Substitutions in a minibinder against a RelE/StbE family toxin

The binder covers a surface formed by the edge of the target's β-sheet and the two helices beside it. The target is an addiction module toxin of the RelE/StbE family from Bacillaceae, and the binder has 72 residues.

Target sequence: MVELRWSLLAAEDLENICLYIEKDSGRYARIIAQEIVGMVDSIPAFPYSGRMVPKYNSEFIREKIIKSYRVIYRIHEEYIEVVRILHQSKQLKDNLEE

Starting binder sequence: QESVLFISSKGNKFFLSAEFGFKFEFDEDDPSEEELLEAVEAIDSLPGEVFFQLKDDKALRFLLLYFQARRQ

Predicted complex (target, then binder):
């Protein structure tokens, strides 16, 4: 099974999502975080099942959606990198480094 | 340059370690704020990009505690 790594940016994205939701419900924030992490943990089984992100025109940069969140990840030879976690209404602001 | 951090849990404790460096241990229910801040400082001093490898779904709670401490 290919190794999974969370970039610092993706980890901060998840924390910021939790902080936003905690304003309304701490329990729901934890539920959403666990669902996102659970989906992310499933990525190595079928790395190419995610949709290509058209902006980057690369078969190695993919996204999967859970609830209202886009999880963007990059497939490397030895590991999968979780790059960003964005709300669906938010556009990707910076280019991913290839 | 990359640094990979491993976050795992066993029993009621969280473990944070780097490949060639520090190792921290925290109680799940009552983590030491002082040790959390020491971990923040240690991670902030790592060169290059930092990645987290979560070894189980309970490790997520520690990640959130870490960012709470880092924000302070």
């Amino acid at each position: 099974m290919v190794e999974l790594r969370w970039s610092l940016l993706a980890a901060e994205d998840l924390e910021n999502i939790c902080l936003y939701i905690e304003k309304d419900s701490g329990r729901y924030a934890r539920i959403i975080a666990q669902e996102i992490v659970g989906m992310v943990d499933s990525i190595p089984a079928f790395p190419y099942s995610g949709r290509m992100v058209p902006k980057y025109n690369s078969e190695f940069i993919r996204e999967k959606i859970i609830k209202s969140y886009r999880v963007i990840y990059r497939i490397h030879e030895e590991y999968i990198e979780v790059v960003r976690i964005l709300h669906q209404s938010k556009q990707l602001k910076d280019n991913l480094e290839e | 340059q990359e640094s990979v951090l491993f976050i795992s849990s066993k029993g009621n404790k969280f473990f944070l370690s780097a490949e060639f460096g520090f190792k921290f241990e925290f109680d799940e229910d009552d983590p030491s704020e002082e040790e959390l801040l020491e971990a923040v400082e240690a991670i902030d001093s790592l060169p290059g990009e930092v990645f987290f490898q979560l070894k189980d779904d309970k490790a997520l709670r520690f990640l959130l505690l870490y960012f709470q401490a880092r924000r302070q």

In the starting model, the binder's fourth strand pairs with the target's backbone at W6 and L8, while its second helix lies across the target's helices. All structures are predicted, and every effect described reflects a computed assessment of the interface, with nothing measured. Each trial modifies the incumbent, the best design so far, and substitutions always refer to binder residues.

Trial 1 makes F51I in the fourth strand, where the phenylalanine rests against target R5, W6, S7 and E81. The variant scores below the incumbent, and no reliable complex is predicted. Isoleucine may lack the broad, flat face needed to cover this patch of sheet.

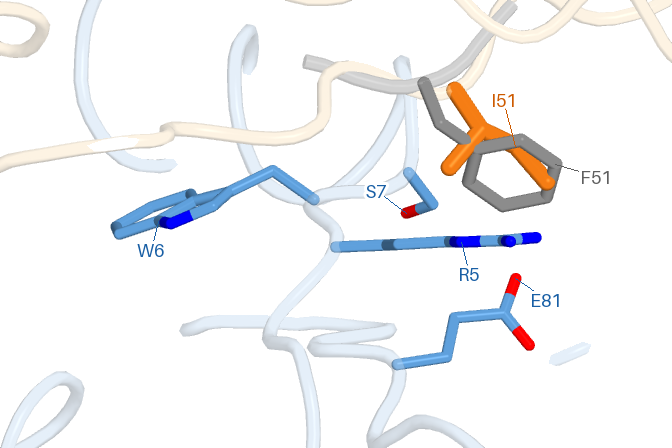
F51I beside target R5, W6, S7 and E81, with the old side chain gray, the new one orange and target residues blue. These views use one predicted model apiece and draw its polar contacts as dashes; the text goes by what most predictions agree on, which may be fewer bonds.

Trial 2 tests the next position with F52V. F52 forms a backbone hydrogen bond with target W6 and contacts L8 and A11. The two designs score about level, so the incumbent stays. Valine keeps the hydrogen bond and the L8 contact, which may be enough here, but no longer reaches A11. Elsewhere, binder V50 trades its backbone bond to target L8 for packing, binder F67 loses L8, and binder R70 loses its salt bridge to target E12.

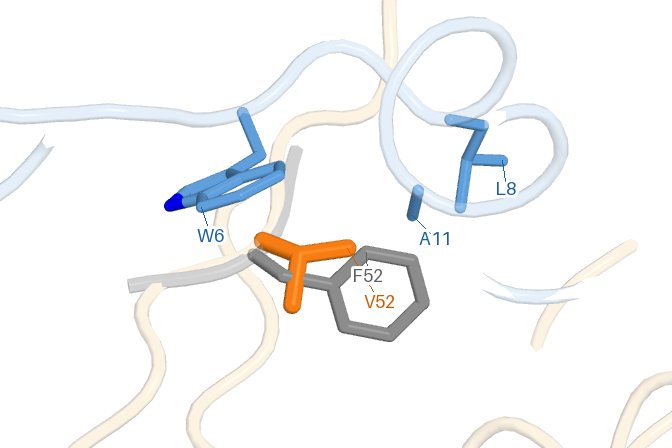
F52V with target W6, L8 and A11.

Trial 3 combines F51A+R71E, replacing the ring over the target's sheet and a second-helix arginine that forms a salt bridge with target E15 and touches L19. The pair scores below the incumbent, with its placement uncertain. Lost packing or an acid facing E15 could each be responsible.

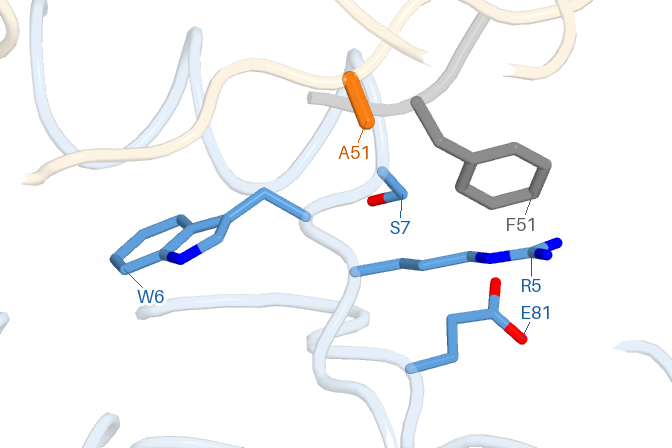
F51A overlaid on the earlier pose, with target R5, W6, S7 and E81.

In trial 4, V50Y changes a strand residue whose backbone is hydrogen-bonded to target L8. The result falls below the incumbent and yields no dependable binding geometry. A contact made through the backbone does little to explain this.

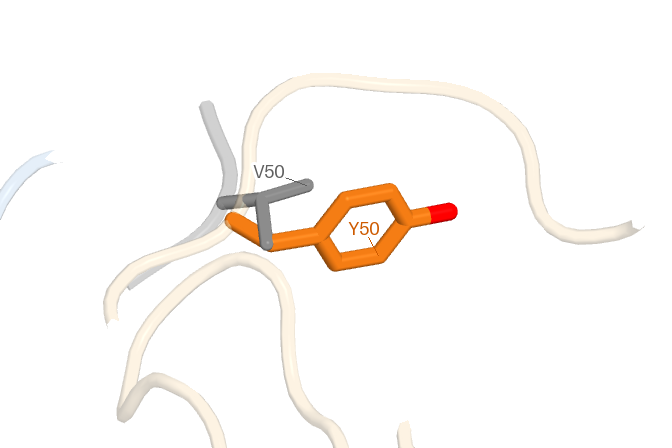
V50Y, with no target residue near enough to be drawn.

Trial 5 introduces R71Q alone, at the arginine that meets target E15 and L19. It scores below the incumbent, and the model cannot place it with confidence. Glutamine is polar but neutral, so the missing charge pair with E15 is a likely cause.

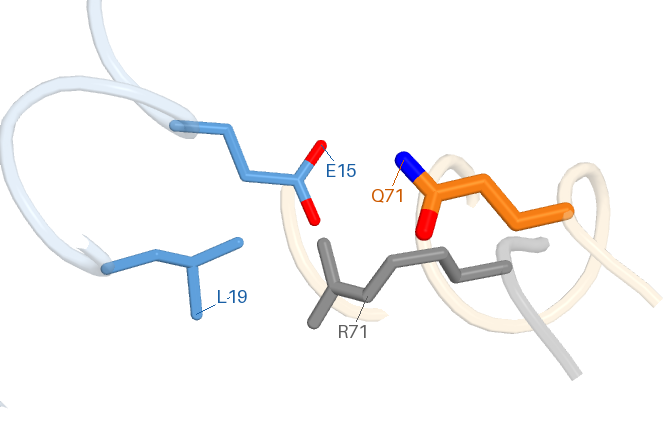
R71Q with target E15 and L19.

Trial 6, F67W, enlarges a second-helix ring that lies against target L8, A11, E12 and E15. The incumbent scores above this variant, whose docking is unresolved. The indole may fit poorly on a stretch of helix that suits a phenyl ring.

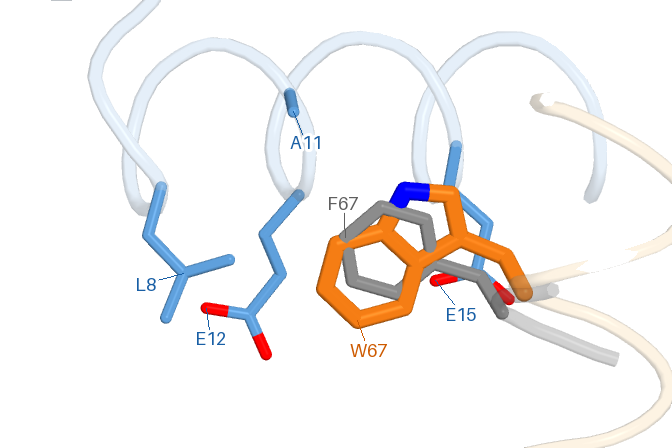
F67W with target L8, A11, E12 and E15.

Trial 7 makes Q53V, where the strand glutamine contacts target E3. This scores below the incumbent, without a trustworthy pose. Valine generally suits strands, and the original contact offers no clear explanation.

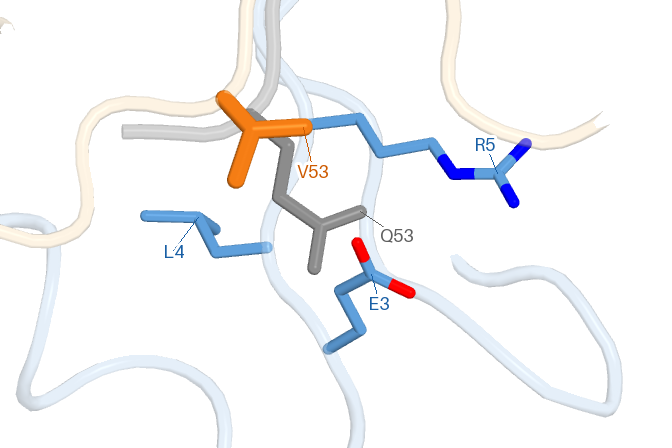
Q53V with target E3, L4 and R5.

In trial 8, R71V puts a short hydrophobic residue in place of the arginine contacting target E15 and L19. The variant comes out below the incumbent, with no settled position on the target. Like glutamine, valine cannot form the salt bridge, which may account for both results.

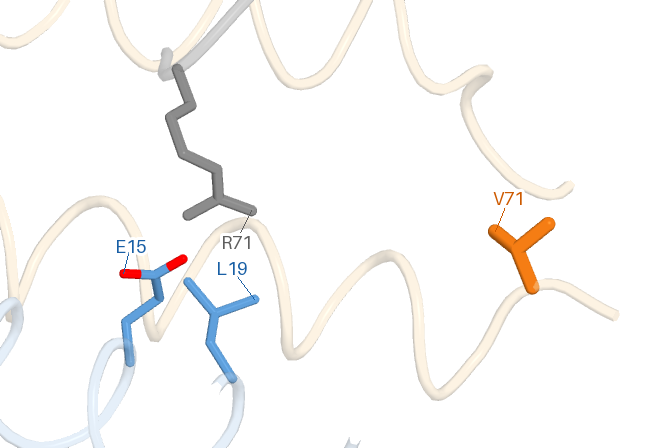
R71V overlaid on the earlier pose, with target E15 and L19.

Trial 9 makes L64F in the second helix, where leucine contacts target E15 and C18. It scores above the incumbent and replaces it. Phenylalanine retains both contacts and also reaches target L14, suggesting that the larger ring covers hydrophobic surface left unused by leucine.

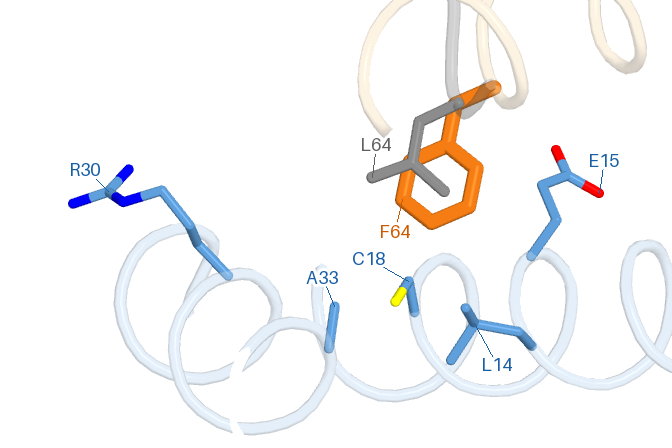
L64F with target L14, E15, C18, R30 and A33.

Trial 10 applies F51E to the ring that now contacts target R5, S7 and E81. The variant scores far below the incumbent and has no credible docked arrangement. Although glutamate could in principle pair with R5, it removes the aromatic surface, as isoleucine and alanine do, and may also repel E81.

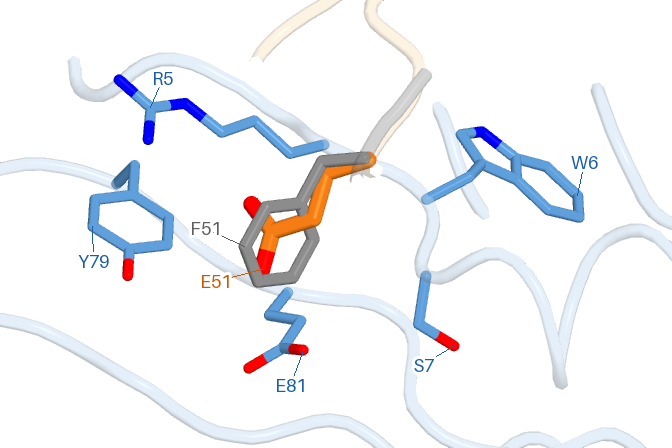
F51E with target R5, W6, S7, Y79 and E81.

Trial 11 joins Q53N+F67Y. In the incumbent, Q53 only grazes target E3, L4 and R5, while F67 sits against L8, A11, E12 and E15. Together they score below the incumbent, leaving the complex uncertain. The tyrosine hydroxyl may be hard to accommodate, but its effect cannot be separated from that of asparagine.

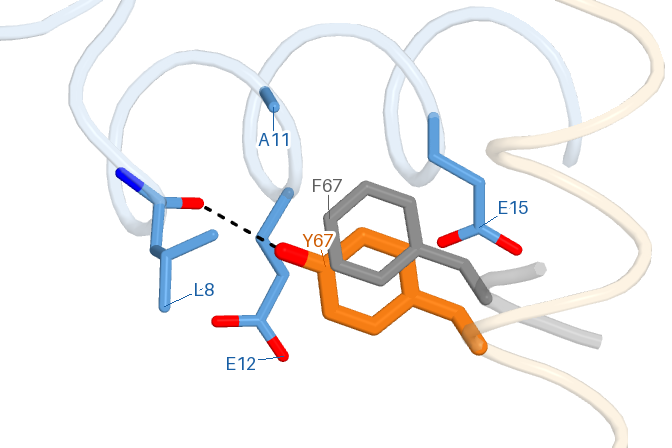
F67Y with target L8, A11, E12 and E15.

Trial 12 makes L60Y, at a second-helix leucine touching target L14, A33 and V37. The variant scores far above the incumbent and is carried forward. Tyrosine keeps these contacts and adds target Q34, which leucine touched in the starting model. Its ring probably fills the space between the target's helices more fully, with a polar tip suited to the rim. The gain comes even though binder R61 now lies near the similarly charged target R30.

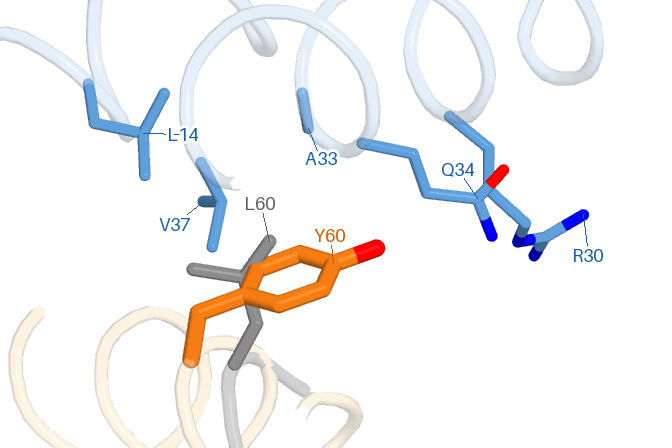
L60Y with target L14, R30, A33, Q34 and V37.

Trial 13, D57R, reverses the charge of a loop residue with no consistent target contact. It scores far below the incumbent, and no reliable pose emerges. Contacts do not explain the drop, though the aspartate might stabilize the start of the binder's second helix.

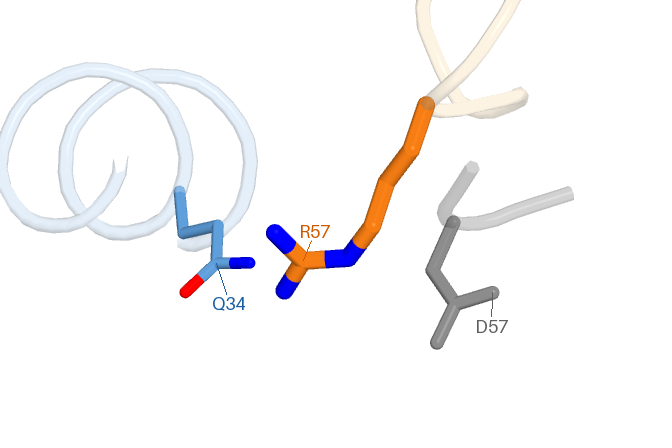
D57R overlaid on the earlier pose, with target Q34.

In trial 14, V50P replaces a valine that now only brushes target W6, S7 and L8. The variant scores roughly level with the incumbent and is not retained. Proline packs against L8, and binder E49 no longer lies close to the like-charged target E81. With the backbone bond to L8 already absent, proline may have little to disrupt.

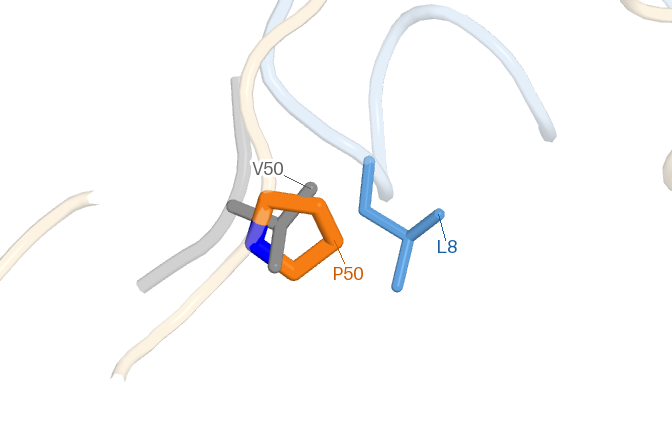
V50P with target L8.

Trial 15 combines F67H+R71H, changing the ring against target L8, A11, E12 and E15 and the arginine paired with E15. This scores far below the incumbent, with docking left in doubt. Histidine is more polar than phenylalanine and, unlike arginine, mostly uncharged, so either substitution could contribute.

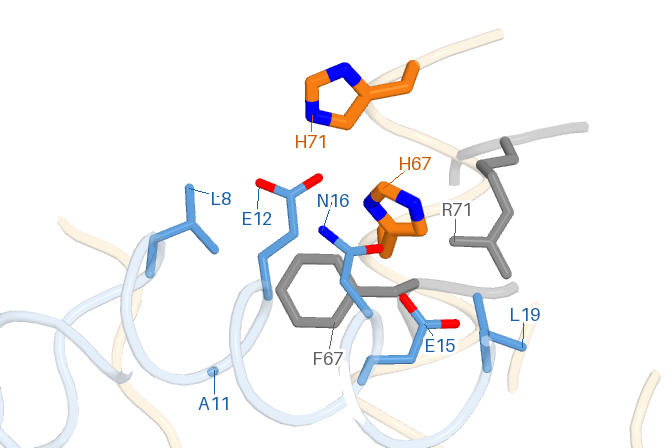
F67H+R71H overlaid on the earlier pose, with target L8, A11, E12, E15, N16 and L19.

Trial 16 pairs F26I+Q53V. F26, in the third strand, has no steady contact with the target, and Q53 now rests against target R5. The pair scores above the incumbent and takes its place. I26 remains away from the interface, while V53 contacts target E3 as well as R5. Binder F52 gains packing against target W6, and binder E2 loses a hydrogen bond to target Y79. The strand may sit more snugly, but neither substitution can be credited alone, particularly as Q53V by itself scores below the earlier incumbent in trial 7.

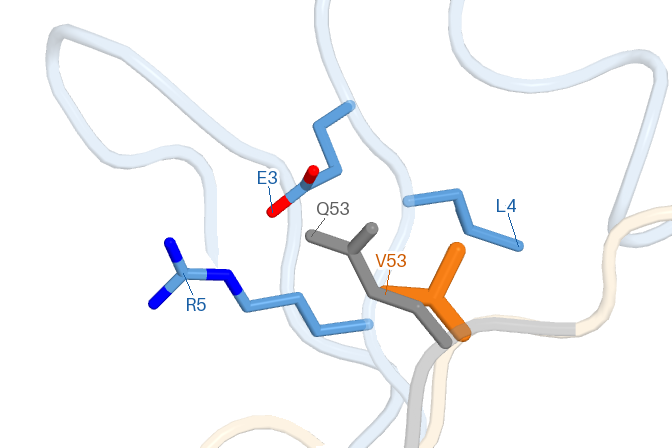
Q53V with target E3, L4 and R5.

The best design overall carries F26I+Q53V+L60Y+L64F. It scores far above the starting design, and its interface is predicted with confidence.

Final binder sequence: QESVLFISSKGNKFFLSAEFGFKFEIDEDDPSEEELLEAVEAIDSLPGEVFFVLKDDKAYRFLFLYFQARRQ

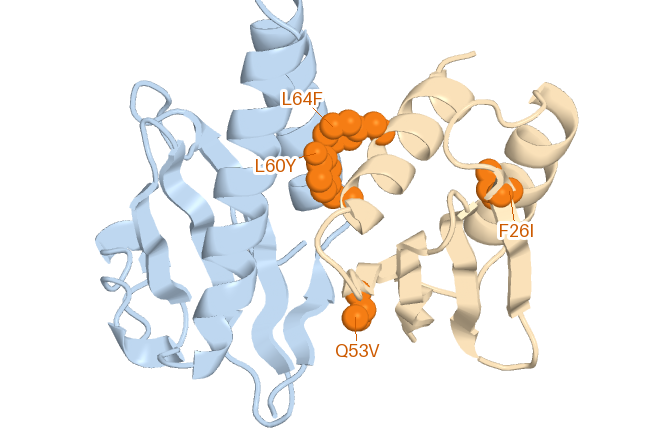
The final complex, with the target pale blue, the binder pale orange and side chains that differ from the start as orange spheres.

Against the target's helices, the predictions favor aromatic binder residues: tyrosine at 60 over target L14, A33, Q34 and V37, and phenylalanine at 64 over L14, E15 and C18. They also favor keeping phenylalanine at 67, with arginine at 71 to pair with target E15. Along the sheet, they favor phenylalanine at 51 over target R5, S7 and E81, and a backbone hydrogen bond from position 52 to target W6, which phenylalanine and valine both supply. Valine at 53 is supported only alongside I26 in the later design. The predictions argue against smaller or acidic residues at 51, tryptophan at 67, loss of the positive charge at 71, arginine at 57, and tyrosine at 50, where valine and proline are both tolerated.